The target was a YCII-related domain-containing protein, and the sequence used may represent a single domain of it: MKYFAALAPMKDAQKSKEYRQQHLDFLKEQREAGHVFMYGRFADGAGGLVIYRGESLEAVEALVRQDPYVTSGARHYEVHEWDMQTDYTIQA

The starting binder was a helical minibinder of 90 residues: PSEALISAYRGLEEISGKLPSEFDEDIRRIRGYAEEYERTGSSDFYAMLEVLEKIAVKARPGAADDDIYDALVFINAMIKETRELIEASR

Predicted starting complex, target first:
């Protein structure tokens, strides 16, 4: 199981507001399916970050392309495999 | 630069009621600059920008609230526009 950082910089602030609930519903579905590990928006409004769990970059990019923020044009996106490190105990 | 700053101030006023009392002095200062502009057509826009930037940073812990978050997105865009206009005028 690998981890991927999906960065979603702000592209259209009105669309980000308009599609917020659809985006949160999408993330909820992905969390329930075990595909999203962590998520949140940046406090300065620059965009958001979602940490995906998956077998390959290709599989995660396919999920990201389904995100209403991406399909609506509310956000840009870029995805990177992430060698996640922490000093904290994480339930995974 | 004055239009972007006034727009940012209006965005700030929309959420000012949600901000803790430690913002009151800075909000009063910003409001004073905006009222001067409305009355005279001029204001200390560099001072206004400085206070606005301080408020935008200080307000970040409140960004869990959607209204505060959306206002910060707008305010930070107007700060960036103002900074770019200032740079272009040099």
């Amino acid at each position: 199981m690998k981890y991927f950082a999906a960065l979603a910089p702000m592209k259209d602030a009105q669309k980000s507001k308009e599609y917020r609930q659809q985006h949160l519903d999408f993330l909820k579905e992905q969390r329930e399916a075990g595909h999203v590990f962590m998520y949140g928006r940046f406090a300065d409004g620059a965009g958001g970050l979602v940490i995906y769990r998956g077998e390959s970059l290709e599989a995660v990019e396919a999920l990201v392309r389904q995100d209403p923020y991406v399909t609506s044009g509310a956000r840009h996106y870029e995805v990177h495999e992430w060698d996640m490190q922490t000093d904290y105990t994480i339930q995974a | 630069p004055s239009e972007a700053l006034i727009s940012a101030y209006r965005g700030l006023e929309e959420i000012s009621g949600k901000l803790p009392s430690e913002f009151d002095e800075d909000i009063r200062r910003i409001r004073g600059y905006a009222e001067e502009y409305e009355r005279t057509g001029s204001s200390d826009f560099y001072a206004m920008l400085e206070v606005l930037e301080k408020i935008a940073v200080k307000a970040r812990p409140g960004a869990a609230d959607d209204d505060i978050y959306d206002a910060l997105v707008f305010i930070n865009a107007m700060i960036k526009e103002t900074r770019e206009l200032i740079e272009a005028s040099r």

The site on the target combined a helical stretch (Ala13, Gln14, Ser16, Lys17 and Arg20), the strand residues Arg41 and Gly47, and loop residues including Met10, Phe42 through Gly45, and Arg75. It therefore offered long, positively charged side chains alongside nonpolar surface and loop backbone. The binder faced it mainly with helix 4 and the preceding loop. All structures and binding effects described here were model predictions, so experiments might show something different.

## Variant 1: positions 70 and 72

The substitutions p.Asp70Tyr and p.Leu72Phe, both in binder helix 4, greatly reduced predicted binding. In the starting design, Asp70 lay against target Lys17 and formed a salt bridge with target Arg20, while Leu72 only grazed target Ala43. The variant could not be placed reliably on the target, so its contacts were unknown. Trading a carboxylate for a bulky neutral ring beside basic residues was a plausible cause, although the pair could not be separated here. The starting design was retained.

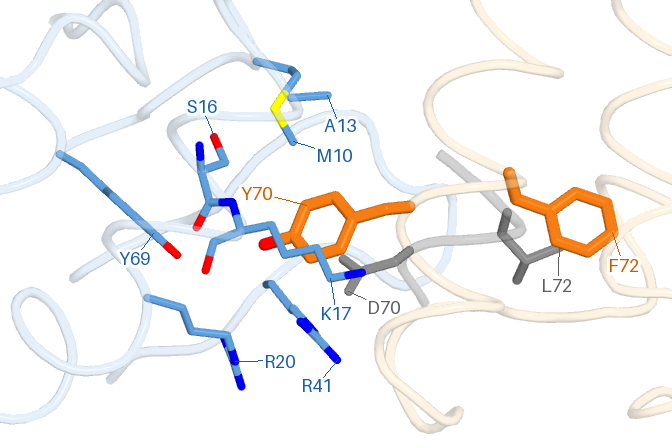
Binder p.Asp70Tyr and p.Leu72Phe, with old side chains in gray, new ones in orange, and target residues including Lys17, Arg20 and Arg41 in blue. In every panel, a dashed line is a polar contact in that particular model; some don't hold up in repeat predictions, and the text doesn't count them.

## Variant 2: positions 63, 64 and 70

Combining p.Ala63Glu, p.Ala64Asp and p.Asp70Leu was computed to be highly unfavorable. The binder's loop alanines had hydrogen bonded to target Arg41 through their backbone, and Ala63 had also rested on target Ala43. No dependable bound structure emerged for the variant. Leucine could not reproduce the salt bridge from Asp70 to target Arg20, and the new acids may have disturbed the loop, but the blame could not be divided. None was kept.

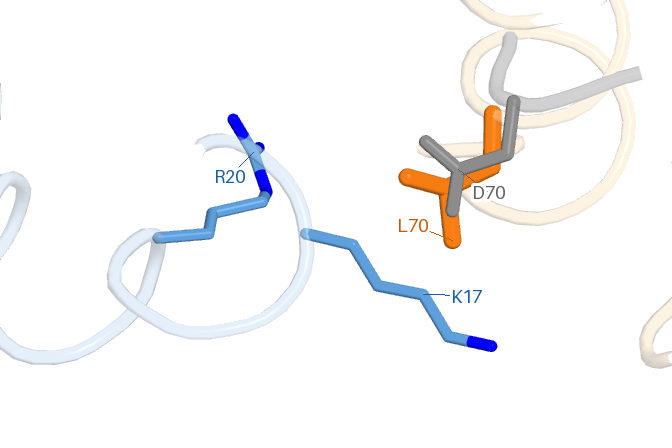
Binder p.Asp70Leu with target Lys17 and Arg20.

## Variant 3: positions 43 and 72

With p.Ser43Val in a binder loop and p.Leu72Phe in helix 4, predicted binding was improved. Where leucine had just brushed target Ala43, the larger phenylalanine lay against target Asp44 and Gly45. Binder position 43 had no lasting contact either before or after. Elsewhere, binder Ile15 reached target Lys17, and binder Val73 and Phe74 reached target Ala13, while binder Arg60 and Ala63 left target Ala43 and Val73 left target Gly45.

Neither substitution could be credited alone, but tolerance of Phe72 here pointed to Tyr70 as the likelier problem in variant 1. Both substitutions were carried forward in the best design so far.

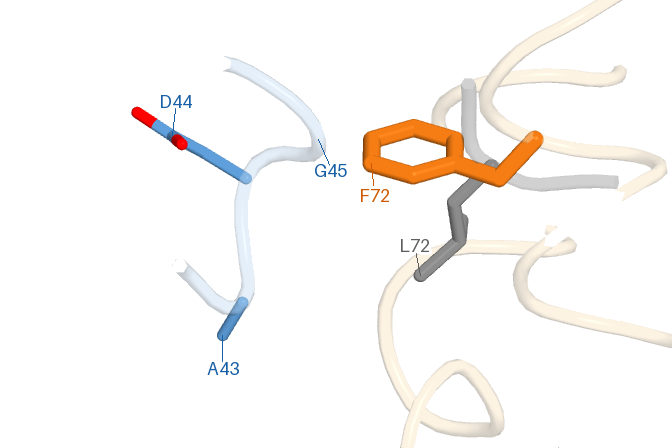
Binder p.Leu72Phe beside target Ala43, Asp44 and Gly45.

## Variant 4: position 69

The substitution p.Tyr69Asp in binder helix 4 was predicted to destabilize the complex severely. The tyrosine had leaned on target Arg41, and with aspartate there was no convincing bound arrangement. An acid near arginine can look attractive on charge alone, but an aromatic ring gives arginine a broad surface to lie against. Losing that surface probably outweighed any added attraction, and Tyr69 stayed.

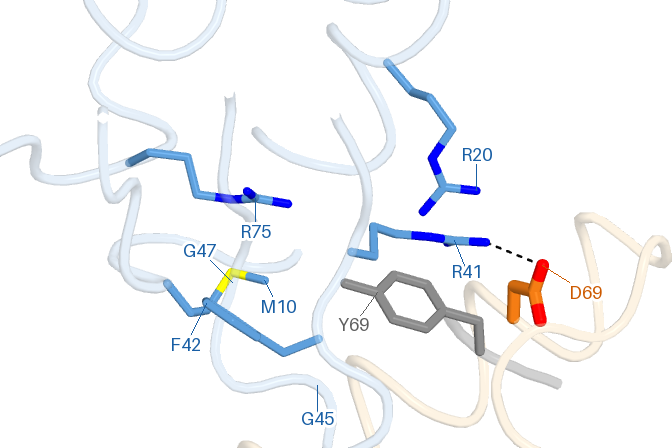
Binder p.Tyr69Asp amid target residues including Met10, Arg41, Gly45 and Arg75.

## Variant 5: position 16

In binder helix 1, p.Ser16Ala left predicted binding essentially unchanged. Neither serine nor alanine made a persistent contact with the target. Alanine generally suits a helix better than serine, but no benefit showed here, and the substitution was not adopted.

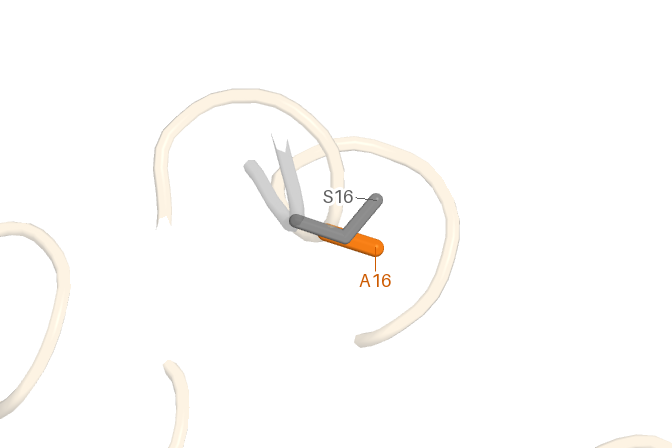
Binder p.Ser16Ala, with no target residue near enough to be drawn.

## Variant 6: position 66

After p.Asp66Leu, near the start of binder helix 4, predicted binding was reduced. Aspartate had touched target Arg20 and formed a salt bridge with target Arg41. Leucine, of broadly similar shape, preserved the contact with Arg20 but had no charge to offer Arg41. Binder Val73 regained target Gly45, which evidently did not compensate. This suggested that the charge mattered beyond simply filling space, and Asp66 was retained.

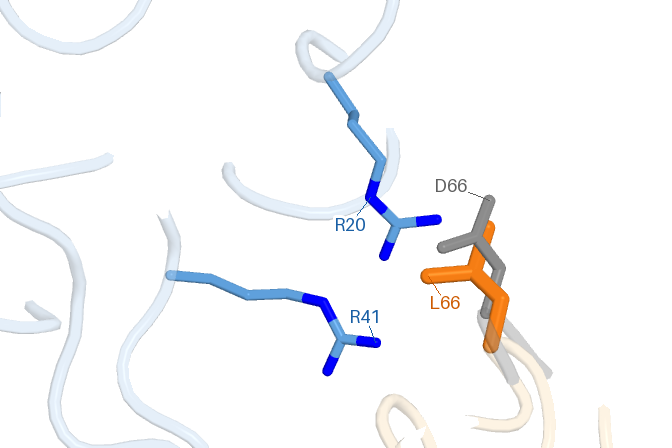
Binder p.Asp66Leu with target Arg20 and Arg41.

## Variant 7: positions 70 and 74

The helix 4 pair p.Asp70Trp and p.Phe74Ala was computed to be strongly unfavorable. Tryptophan spread over target Ser16, Lys17 and Arg20 but gave up the salt bridge to Arg20. Phe74 had covered target Ala13, Gln14 and Lys17, whereas the short alanine kept no regular contact.

Binder Val73 picked up target Gly45, but binder Arg60 lost target Asp44, Ala64 lost its backbone hydrogen bond to target Arg41, and Asp66 no longer pressed against target Arg20. Extra bulk at one position apparently could not replace both a charge pair and the neighboring aromatic surface. Both substitutions were dropped.

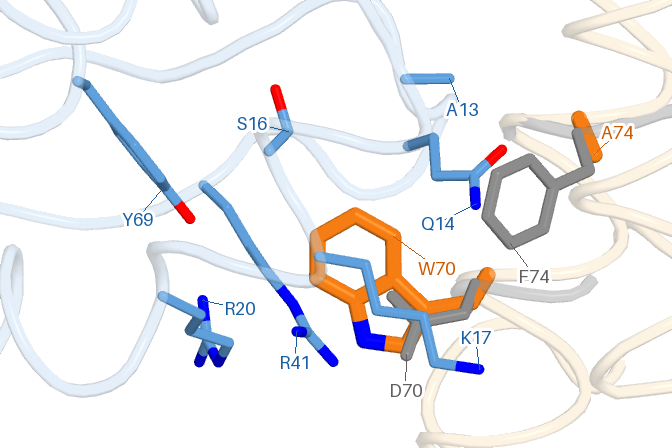
Binder p.Asp70Trp and p.Phe74Ala with target residues including Ala13, Gln14, Ser16, Lys17 and Arg20.

## Variant 8: positions 60 and 69

Introducing p.Arg60Lys in helix 3 together with p.Tyr69Asp sharply reduced predicted binding. Binder Arg60 had contacted target Asp44, and Tyr69 had contacted target Arg41, but the variant had no trustworthy placement for comparison. Since p.Tyr69Asp had caused a large loss by itself, the result said little about lysine at position 60. The best design so far remained variant 3.

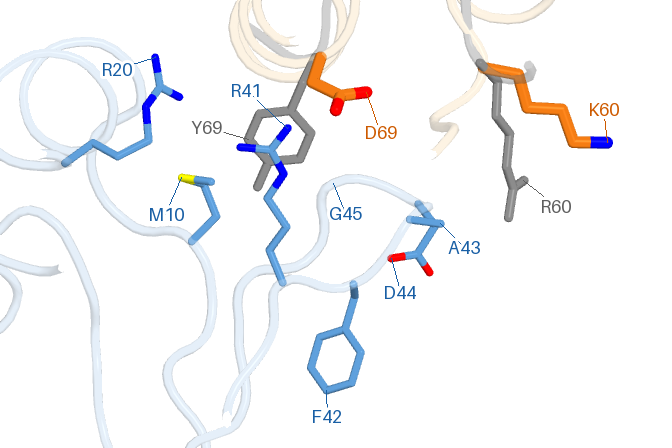
Binder p.Tyr69Asp and p.Arg60Lys, overlaid on the earlier design's pose, with target residues including Arg41, Ala43, Asp44 and Gly45.

## Variant 9: positions 16, 61 and 73

Together, p.Ser16Ala, p.Pro61Ala and p.Val73Leu were predicted to stabilize the complex. Only position 73, in helix 4, touched the target consistently: valine had contacted target Met10 and Ala13, and leucine contacted Met10 and Gly45. Binder Glu14 also gained a salt bridge to target Lys17, while binder Ala64 lost its backbone hydrogen bond to target Arg41.

Leucine's longer reach may have suited the nonpolar surface around Met10. However, replacing proline at the end of helix 3 could also have altered the backbone leading into the binding loop, so the cause remained open. Ala16 had been neutral alone. All three substitutions became part of the best design so far.

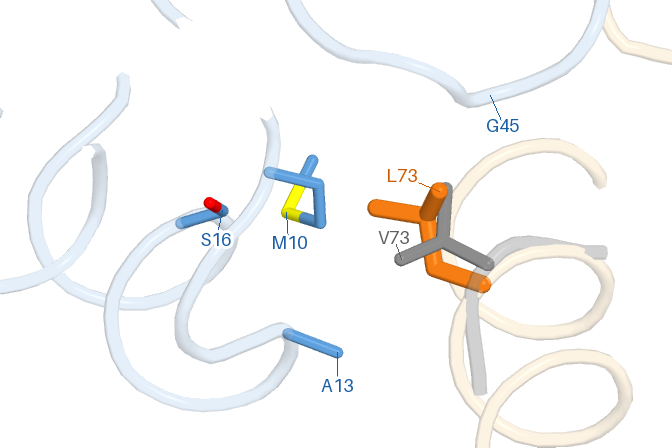
Binder p.Val73Leu with target Met10, Ala13, Ser16 and Gly45.

## Variant 10: positions 66 and 73

For p.Asp66Glu with p.Leu73Trp, the computed effect was very unfavorable. Binder Asp66 had met target Arg20 and paired with Arg41, and Leu73 had sat against target Met10 and Gly45. The variant yielded no credible bound structure. Tryptophan may have been too large for that space, or glutamate's extra methylene may have misplaced the charge. Neither was carried forward.

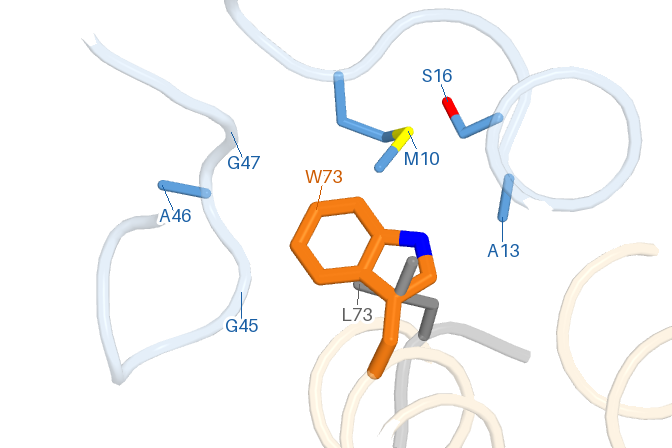
Binder p.Leu73Trp near target residues including Met10, Ala13 and Gly45.

## Variant 11: position 14

The helix 1 substitution p.Glu14Thr reduced predicted binding. Glutamate had made a hydrogen bond to target Gln14 and a salt bridge to target Lys17, and the shorter, neutral threonine only skimmed those residues. Removing negative charge near a basic part of the target was a reasonable explanation. Glu14 stayed in the binder.

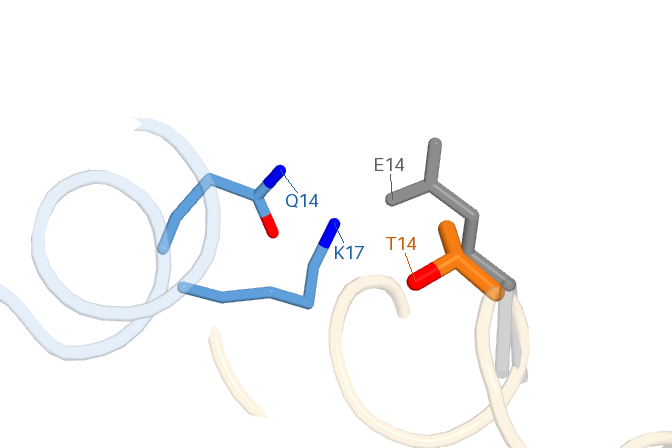
Binder p.Glu14Thr with target Gln14 and Lys17.

## Variant 12: positions 65 and 66

At the junction of the binder loop and helix 4, p.Asp65Tyr and p.Asp66Ser were predicted to destabilize the complex greatly. Asp65 had made only glancing contact with target Arg41, whereas Asp66 had formed a salt bridge with it and touched target Arg20. The new contacts could not be determined with confidence. The loss agreed with variant 6 in suggesting a need for charge at position 66, though removing the adjacent acid may have added to it. The pair was discarded.

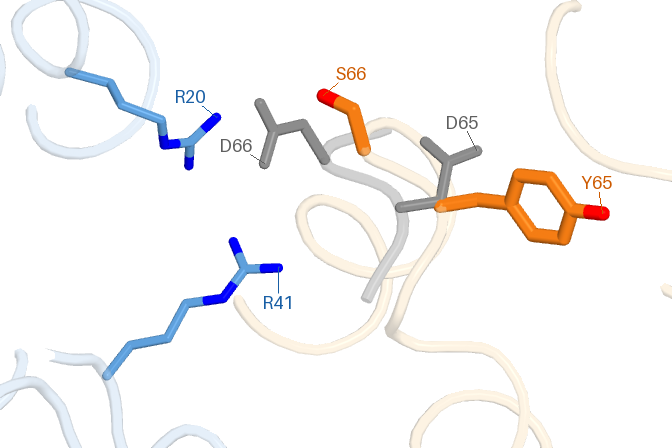
Binder p.Asp66Ser and p.Asp65Tyr with target Arg20 and Arg41.

## Variant 13: positions 60, 63 and 73

With p.Arg60Lys, p.Ala63Val and p.Leu73Lys, predicted binding was much reduced. Previously, binder Arg60 had touched target Asp44, the Ala63 backbone had hydrogen bonded to target Arg41, and Leu73 had covered target Met10 and Gly45. No reliable binding geometry remained. Lysine at 73 would put positive charge against a nonpolar patch in an already basic site, and branched valine might strain the loop, but neither idea was tested alone. Variant 9 was still the best design so far.

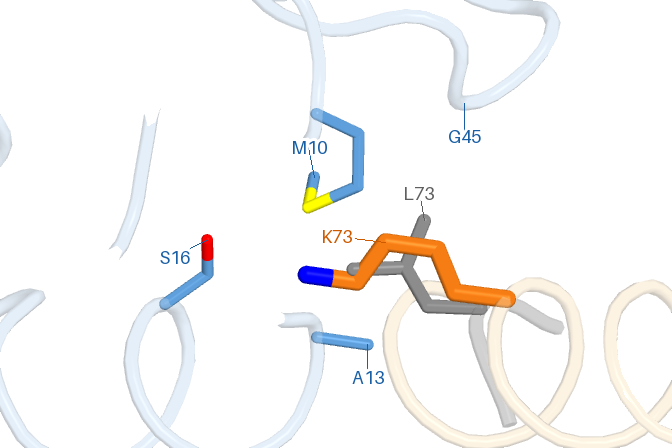
Binder p.Leu73Lys with target Met10, Ala13, Ser16 and Gly45.

## Variant 14: positions 70, 72 and 73

The helix 4 combination of p.Asp70Glu, p.Phe72Val and p.Leu73Ser was computed to be highly unfavorable. Glutamate still touched target Lys17 but lacked the salt bridge to target Arg20, despite keeping the charge. Valine exchanged firm contact with target Asp44 for marginal contact along Ala43 to Gly45. Serine scarcely reached target Met10 and Ala13, where leucine had rested on Met10 and Gly45.

Binder Ala63 gained target Ala43, binder Tyr69 gained target Gly45, and binder Asp66 switched from packing against target Arg20 to a salt bridge with it. These adjustments seemingly could not offset the thinner contact along helix 4, and nothing was kept.

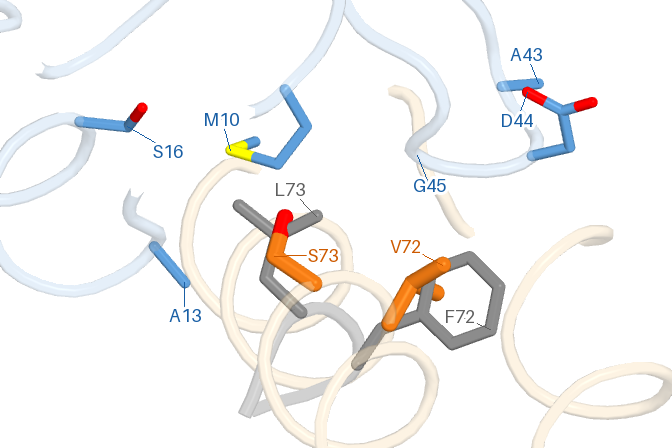
Binder p.Leu73Ser and p.Phe72Val with target residues including Met10, Ala13, Ala43, Asp44 and Gly45.

## Variant 15: position 14

Following p.Glu14Asp in helix 1, predicted binding was about unchanged. Aspartate held no steady contact, so both the hydrogen bond to target Gln14 and the salt bridge to target Lys17 disappeared at little cost. Those direct contacts therefore could not readily explain the threonine result. Attraction between a negative side chain and the basic site at a distance would fit both variants. Glu14 was retained.

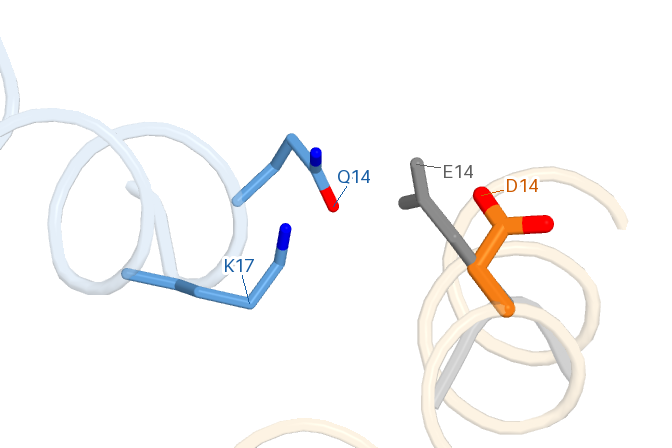
Binder p.Glu14Asp with target Gln14 and Lys17.

## Variant 16: position 72

The substitution p.Phe72Leu, restoring the starting residue in helix 4, was predicted to stabilize the complex. Leucine contacted target Asp44 just as phenylalanine had. Around it, binder Ala63 regained target Ala43, binder Asp66 formed a salt bridge to target Arg20, and binder Asn76 hydrogen bonded to the backbone of target Asp44. Binder Glu14 lost its salt bridge to target Lys17.

The smaller side chain may have let its neighbors settle more closely, and it was kept. The gain in variant 3 might thus have come from Val43, or phenylalanine might have helped only in that earlier sequence.

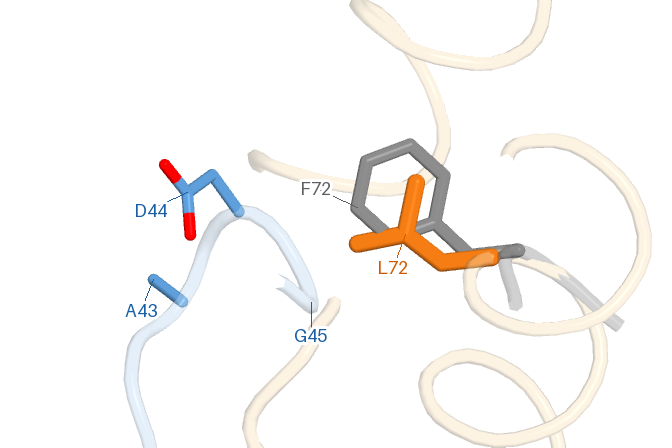
Binder p.Phe72Leu beside target Ala43, Asp44 and Gly45.

## The resulting design and the target's preferences

Variant 16 was the best design overall: PSEALISAYRGLEEIAGKLPSEFDEDIRRIRGYAEEYERTGSVDFYAMLEVLEKIAVKARAGAADDDIYDALLFINAMIKETRELIEASR

It carried p.Ser16Ala, p.Ser43Val, p.Pro61Ala and p.Val73Leu, and its predicted binding was greatly improved over the start, with a confidently modelled interface. Of these positions, only 73 contacted the target steadily, so contacts did not explain any contribution from the others.

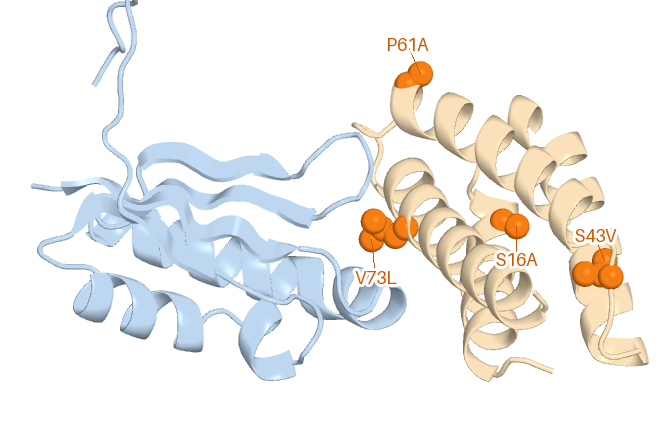
The whole final complex, with the target in pale blue, the binder in pale orange, and side chains that differ from the start as orange spheres.

The predictions favored a binder whose helix 4 combined short acids with well-fitted nonpolar side chains. Asp66 paired with target Arg20 and Arg41, and Asp70 paired with Arg20 while touching Lys17. The aromatic Tyr69 lay against target Arg41 and hydrogen bonded to Arg75. Leucine suited position 72 beside target Asp44 and position 73 over target Met10, Ala13 and Gly45, while Phe74 covered the target helix. Support came from the backbone of binder Ala63 and Ala64 at target Arg41, from binder Arg60 and Asn76 at target Asp44, from binder Ile15 at target Lys17, and probably from an acid at binder position 14.

The clearest things to avoid, each tested alone, were aspartate at 69, leucine at 66 and threonine at 14. The predictions also disfavored every variant that replaced Asp70, trimmed Phe74, or put a very bulky, charged or small polar residue at 73, although that evidence came only from combined substitutions.